# Mutating a nanobody against a STAS/SEC14 domain-containing protein

The target is a STAS/SEC14 domain-containing protein from Comamonadaceae.

Target sequence: MSFDVLIQRDAHFMRVKVAGHPSLDQLLSLFHLLAVESETWVHNTLLVDLRRVESQFTEAEQAEVGREVAASLAHLRRIASVVPTHRLTRISERAAKQNGMDVCVFDVEDDAIDWLAATA

Starting nanobody, numbered sequentially along the chain: EVQLVESGGGLVQPGRSLTLSCAASGFTEKPKINGWYRQAPGKQRELVAAIFEDFKFRADSVKGRFTISRDNAKNSIYLQMNSLRPEDTALYYCAAFELRGSRATYWGQGTQVTVSS

Predicted structure:
């Protein structure tokens, strides 16, 4: 399976776009790579755009993604992700929050951007 | 004593190709992620391409032009660079990452790529 990743610097947050059909291990490995990459980022907030990800993950796998985000990206202030409405399950969001990471999942990008800009 | 040694850099004209090589030695376990980074004068080091098992990722600026590959039998990592542009001029570094646990990162000394008429 293959997938593509794009990393962009926006004015007030970092953006990561993922497309294709990643396996669970590939997605977890992406977050490990982002942990290294984010050490040099200017911004401490991140938008993860998953709308073009075609993979389907079980509830257990979604929870594992949330735990990995919290373990790997804990140095960031906030992470928003954007998914299609039919994948808005909040399972990975809850797992990340249970592990101390301020994560929120959206199905509308502008809502995610507004949330990243809000002061906590 | 872990070592990563890059080679293959040089001066090339725009539109041409180069292949960078990175010889890895001294690892007790092969790293799961390998990458190529570059640093142009006055800029931060940036990720160019990475490989983990059979998936590959590339920076948007080099998509369609650069390809990373790995030969585990030779302990070597490659970056094929096609359609080179002056903005690709940089010092290119090979990297290896230990994930989970220590998160150790290993770097080579770099190989210079200069794209100029």
């Amino acid at each position: 399976m293959s997938f593509d990743v794009l990393i962009q610097r926006d004015a007030h947050f970092m953006r990561v776009k993922v497309a294709g059909h990643p396996s669970l291990d590939q997605l977890l490995s992406l977050f490990h790579l982002l942990a290294v990459e984010s050490e040099t980022w200017v911004h401490n907030t991140l938008l993860v755009d998953l709308r073009r990800v075609e993979s389907q993950f079980t509830e257990a796998e979604q929870a594992e993604v949330g735990r990995e985000v919290a373990a790997s990206l804990a140095h960031l202030r906030r992470i928003a992700s954007v998914v299609p409405t039919h994948r808005l399950t909040r399972i990975s969001e809850r797992a990340a929050k249970q592990n101390g990471m301020d994560v929120c999942v959206f199905d509308v990008e502008d809502d995610a951007i507004d949330w990243l800009a809000a002061t906590a | 004593e872990v070592q990563l040694v890059e080679s293959g850099g040089g001066l090339v004209q725009p539109g041409r190709s180069l292949t960078l090589s990175c010889a890895a030695s001294g690892f007790t376990e092969k790293p799961k992620i390998n990458g190529w980074y570059r640093q142009a004068p006055g800029k931060q080091r940036e990720l160019v391409a990475a490989i983990f098992e059979d998936f590959k990722f590339r920076a948007d600026s080099v998509k369609g032009r650069f390809t990373i590959s790995r030969d585990n039998a030779k302990n070597s990592i490659y970056l094929q660079m096609n359609s080179l542009r002056p903005e690709d001029t940089a010092l290119y570094y090979c990297a290896a990452f230990e994930l989970r646990g220590s998160r150790a990162t290993y770097w080579g000394q770099g190989t210079q790529v200069t794209v100029s008429s």

All structures and binding effects here are computed, not measured.

## 1. I33->P/R58->K

The I33->P/R58->K variant is predicted to bind less tightly than the starting nanobody, our initial reference. Neither can be placed reliably on the target, so contacts offer no explanation. Proline may strain the CDR1 backbone, but its effect cannot be separated from the CDR2 mutation.

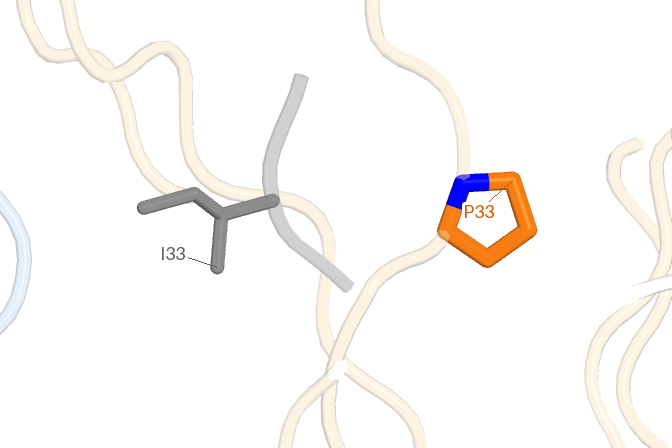
I33->P, with the old binder laid onto the new pose, shows the old side chain in gray and the new in orange, with no target residue (otherwise blue) near enough to draw. The close-ups each come from a single predicted structure, whose polar contacts are dashed; the description keeps to bonds found in a majority of the models.

## 2. F55->L/R103->I

Following F55->L/R103->I, predicted binding is reduced. CDR2 gives up an aromatic ring and CDR3 a positive charge, but the pose remains too uncertain to show whether either matters. We keep the starting sequence.

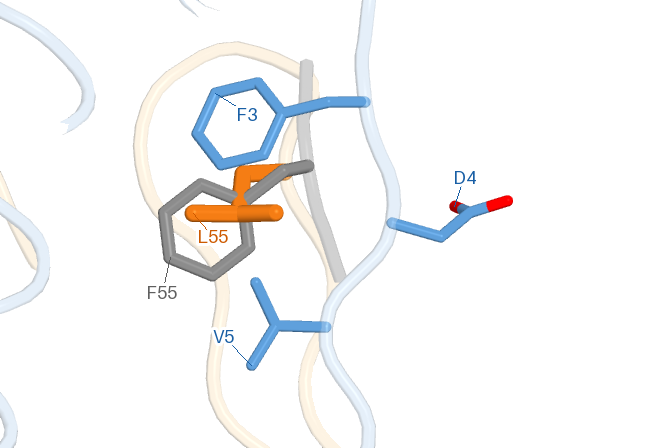
F55->L, with the old binder laid onto the new pose, appears beside target F3, D4 and V5.

## 3. F55->W/F97->Y

Modelled binding strength for F55->W/F97->Y is higher than for the reference. A credible pose now emerges: W55 in CDR2 lies against target strand residues F3 and V5, while Y97 in CDR3 meets target helix residues H32 and V36.

The larger aromatics plausibly cover these mostly nonpolar patches better, though neither can be credited alone. This design becomes the reference.

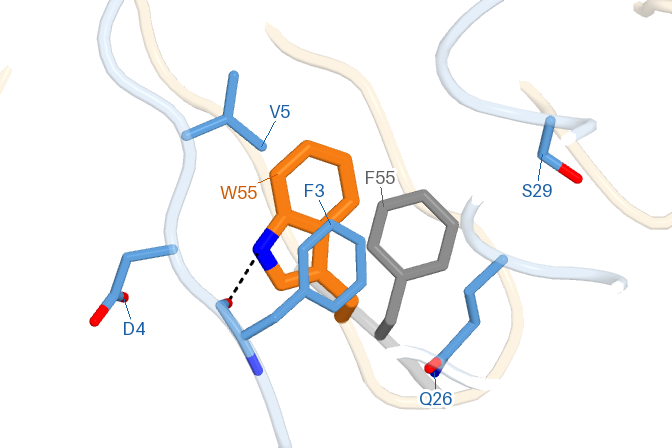
F55->W is shown with target F3, D4, V5, Q26 and S29.

## 4. D54->S/F57->P

With D54->S/F57->P, computed affinity is diminished. In the reference, binder D54 hydrogen-bonds to target Q26 and the backbone of target M1, and binder F57 rests on target I7. The variant has no dependable pose. Serine may be a poorer partner for those bonds, or proline may distort CDR2 while removing a ring. We discard both.

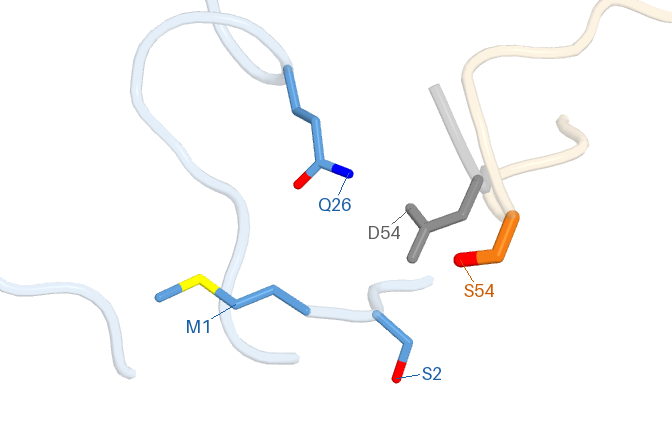
D54->S is shown with target M1, S2 and Q26.

## 5. I33->L

The I33->L variant's affinity is estimated to be higher than that of the reference. Either side chain at this CDR1 position touches target S29 and L33. Elsewhere, binder R100 gains a salt bridge to target E64, and binder Y97 loses contact with target V36.

Leucine branches farther from the backbone than isoleucine and may fit the helix more comfortably, although its unchanged partners leave the cause open. We carry I33->L forward.

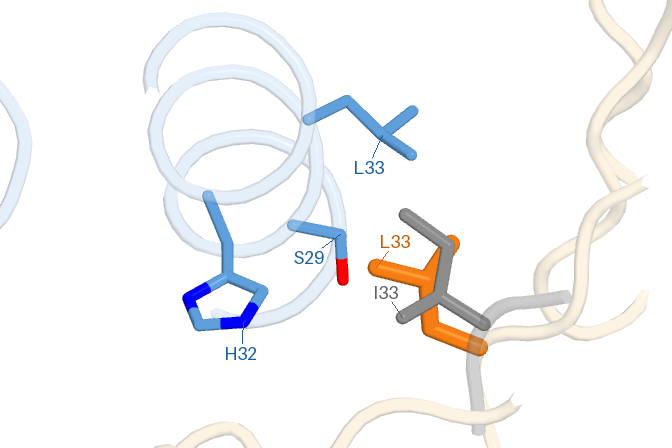
I33->L is shown with target S29, H32 and L33.

## 6. T105->S

T105->S seems binding-neutral in the prediction. Threonine at this CDR3 position only grazes target H32 and V36, and serine makes no lasting contact. The missing methyl group probably contributes little. The reference keeps T105.

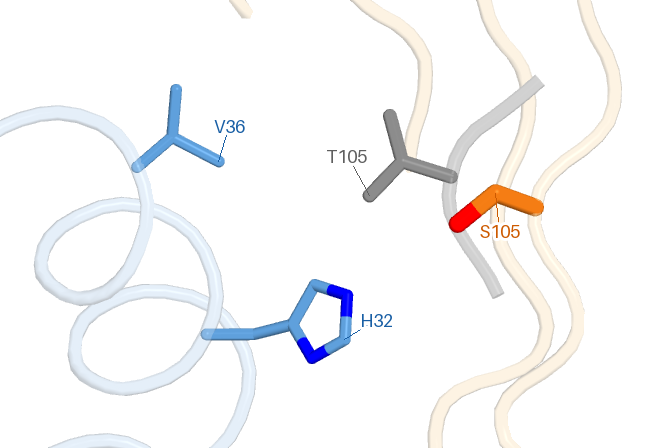
T105->S is shown with target H32 and V36.

## 7. F57->Y/R100->S

The F57->Y/R100->S variant is predicted to bind more tightly than the reference. Where binder F57 only brushes target V5 in the current pose, Y57 settles against both V5 and I7. In CDR3, S100 gives up the arginine's salt bridges to target D25 and E64.

Other contacts shift too. Binder Y37 gains a hydrogen bond to target E37, binder R45 forms a salt bridge to target E39, and binder Y97 returns to target V36. Binder L47 loses its backbone hydrogen bond to target E37, while binder W55 and L99 leave target L33 and S29, respectively.

Better coverage of the strand may outweigh the lost salt bridges, but neither mutation is tested alone. Both enter the reference.

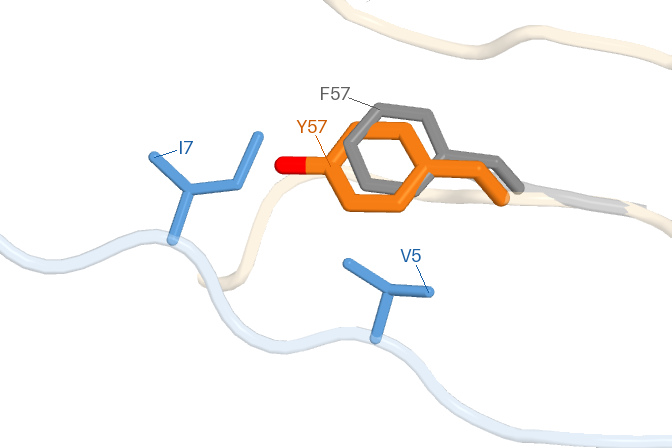
F57->Y is shown with target V5 and I7.

## 8. L33->A/W55->Y

Following L33->A/W55->Y, predicted binding is sharply reduced, and the pose becomes unreliable. In the reference, binder L33 contacts target S29 and L33, while binder W55 nestles against target F3, V5 and L30 and hydrogen-bonds to the F3 backbone. Both replacements are smaller, so either could leave a gap in the packing. We keep neither.

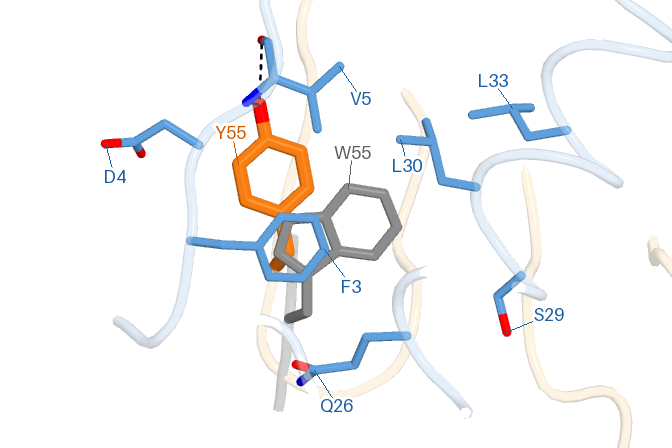
W55->Y is shown with target F3, D4, V5, Q26, S29, L30 and L33.

## 9. F52->N

Modelled binding strength for F52->N is lower than for the reference. The CDR2 phenylalanine spreads across target D25, Q26 and S29. Asparagine offers a hydrogen bond to S29 instead, and binder W55 loses its bond to the target F3 backbone.

Polar residues also provide packing surface, and a hydrogen bond that competes with water may not repay the loss of a ring. F52 stays.

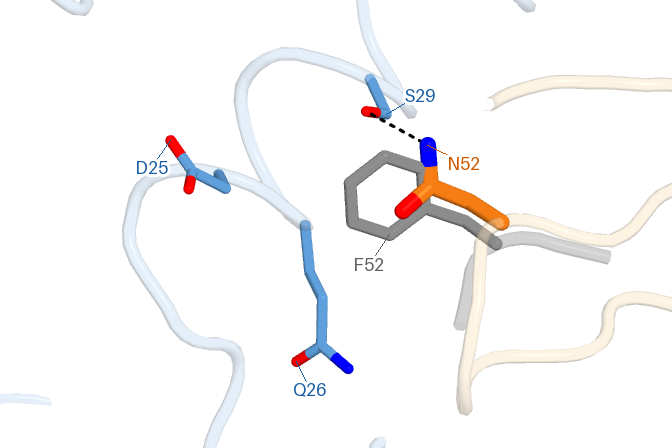
F52->N is shown with target D25, Q26 and S29.

## 10. T105->Y

With T105->Y, computed affinity is greatly diminished. Binder T105 now rests on target V36, and tyrosine keeps that contact while adding a hydrogen bond to the target H32 backbone. Binder R103, however, loses its hydrogen bond and packing with H32.

That exchange hardly explains so large a drop. Since serine is tolerated here, the ring may simply be too bulky. We retain T105.

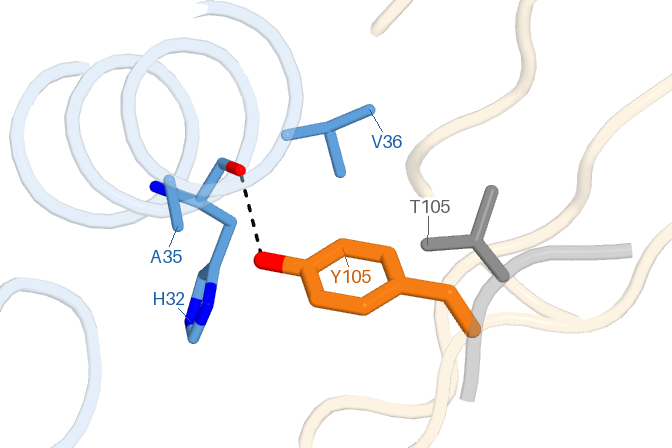
T105->Y is shown with target H32, A35 and V36.

## 11. F52->P

The F52->P variant's affinity is estimated to be far lower than that of the reference, and no trustworthy pose remains. Like asparagine, proline removes the aromatic face that covers target D25, Q26 and S29. It also restricts the backbone, which could displace nearby binder D54 and W55. The reference is unchanged.

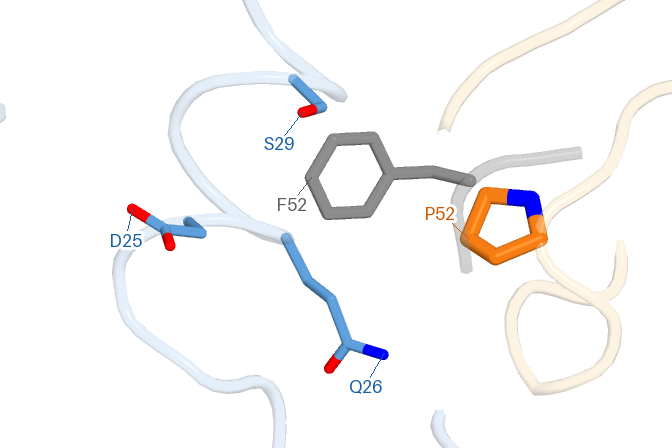
F52->P is shown with target D25, Q26 and S29.

## 12. W55->L

W55->L is predicted to hurt binding severely. Leucine still touches target F3 but misses V5 and L30, and it has no side-chain NH to donate to the F3 backbone. Binder R45 also loses its salt bridge to target E39, and binder F52 and W107 part from target D25 and V36, respectively.

This single mutation suggests that tryptophan's broad ring and hydrogen bond help seat the whole nanobody. We keep W55.

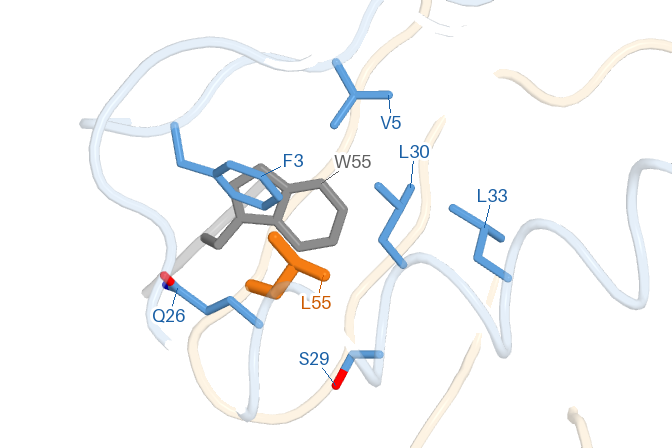
W55->L is shown with target F3, V5, Q26, S29, L30 and L33.

## 13. Y97->H

The Y97->H variant is predicted to bind more tightly than the reference. Tyrosine lies against target L33 and V36, whereas histidine lies against H32 and V36. The backbones of binder R45 and L47 gain hydrogen bonds to target T40 and E37, respectively, and binder L99 regains target S29. Meanwhile, binder Y37 loses its bond to target E37, and binder R103 lets go of target H32.

The smaller ring may let the framework sit more snugly along the helix. This design becomes the reference.

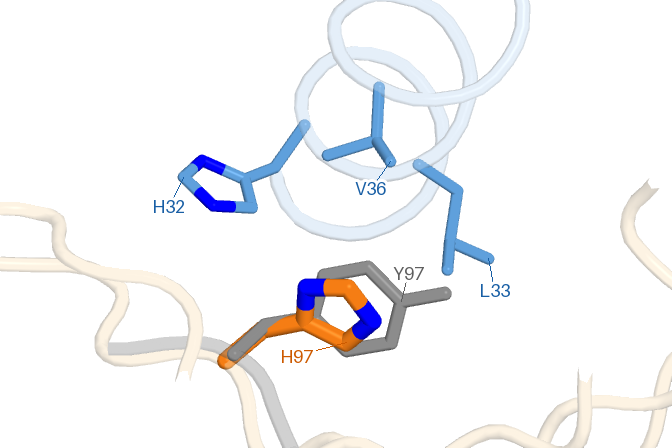
Y97->H is shown with target H32, L33 and V36.

## 14. R58->Y/L99->Y

Following R58->Y/L99->Y, predicted binding is strongly reduced. Binder position 58 makes no persistent target contact with either side chain. In CDR3, L99 touches target S29 and H32, while Y99 shifts to L28 and S29. The ring may fit poorly beside H32, though an indirect effect of R58->Y remains possible. We drop both.

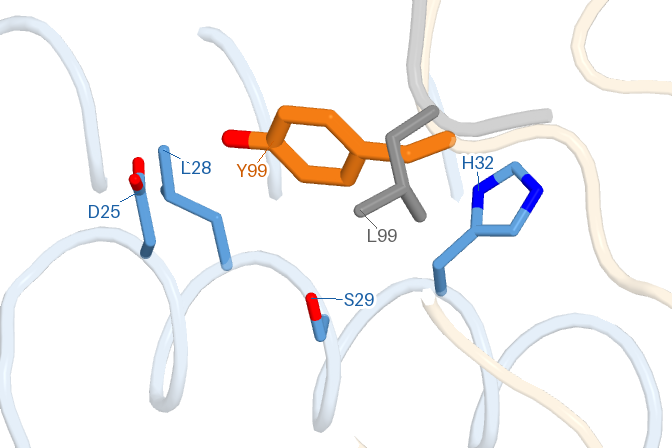
L99->Y is shown with target D25, L28, S29 and H32.

## 15. K56->F/L99->Q

Modelled binding strength for K56->F/L99->Q is about level with the reference. In CDR2, F56 reaches target M1, where lysine has no stable contact. Binder Q99 keeps leucine's contact with target H32 and hydrogen-bonds to S29, and binder R103 recovers its bond and packing with H32.

The added contacts bring no clear benefit, perhaps because burying polar groups has its own cost. The reference stands.

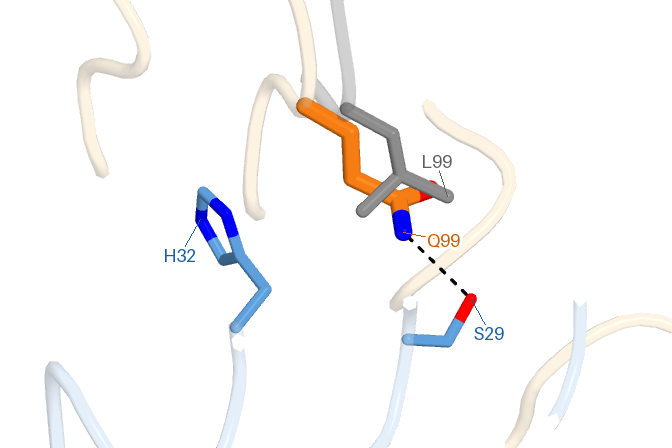
L99->Q is shown with target S29 and H32.

## 16. K56->I/Y57->V

With K56->I/Y57->V, computed affinity falls far below the reference. Neither lysine nor isoleucine at binder position 56 engages the target consistently. Binder V57 keeps target V5 but loses I7. Binder H97 gains target L33, while binder L47 and L99 lose target L33 and S29, respectively.

Valine is probably too short to span the strand, although K56->I may share the blame. Neither is kept.

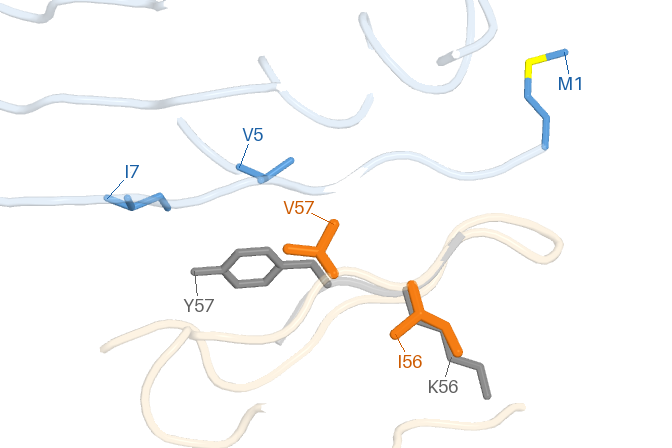
Y57->V and K56->I are shown with target M1, V5 and I7.

## What this target wants from a binder

Design 13 is the best overall, carrying I33->L/F55->W/F57->Y/F97->H/R100->S. It is predicted to bind far better than the starting nanobody, with moderate confidence in the modelled interface.

Final sequence: EVQLVESGGGLVQPGRSLTLSCAASGFTEKPKLNGWYRQAPGKQRELVAAIFEDWKYRADSVKGRFTISRDNAKNSIYLQMNSLRPEDTALYYCAAHELSGSRATYWGQGTQVTVSS

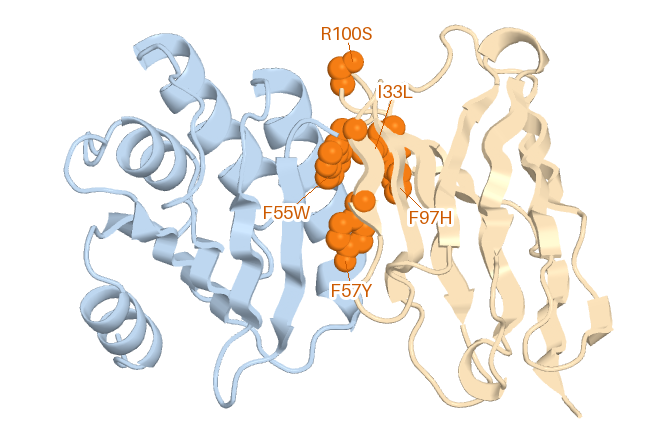
The final complex shows the target in pale blue and the binder in pale orange, with side chains that differ from the start as orange spheres.

The predictions favor large aromatics in CDR2. Binder W55 reaches target F3, V5, L30 and L33 while bonding to the F3 backbone, and binder F52 covers target D25, Q26 and S29. Single mutations support both. Binder Y57 spans target V5 and I7, and binder D54 hydrogen-bonds to target Q26, though their evidence comes from paired mutations.

Along the target helix from S29 to V36, the predictions favor medium-sized binder side chains: leucine at 33, histidine at 97, and leucine or possibly glutamine at 99. Framework residues R45 and L47 add polar links to target E37, E39 and T40, while binder R103 reaches target E68 and S72.

They disfavor smaller side chains at binder position 55, loss of the aromatic ring at 52, and tyrosine at 105. Paired mutations also caution against proline or alanine at 33, proline or valine at 57, and tyrosine at 99. Overall, a well-fitting side chain seems to matter more to predicted binding than an extra hydrogen bond or salt bridge.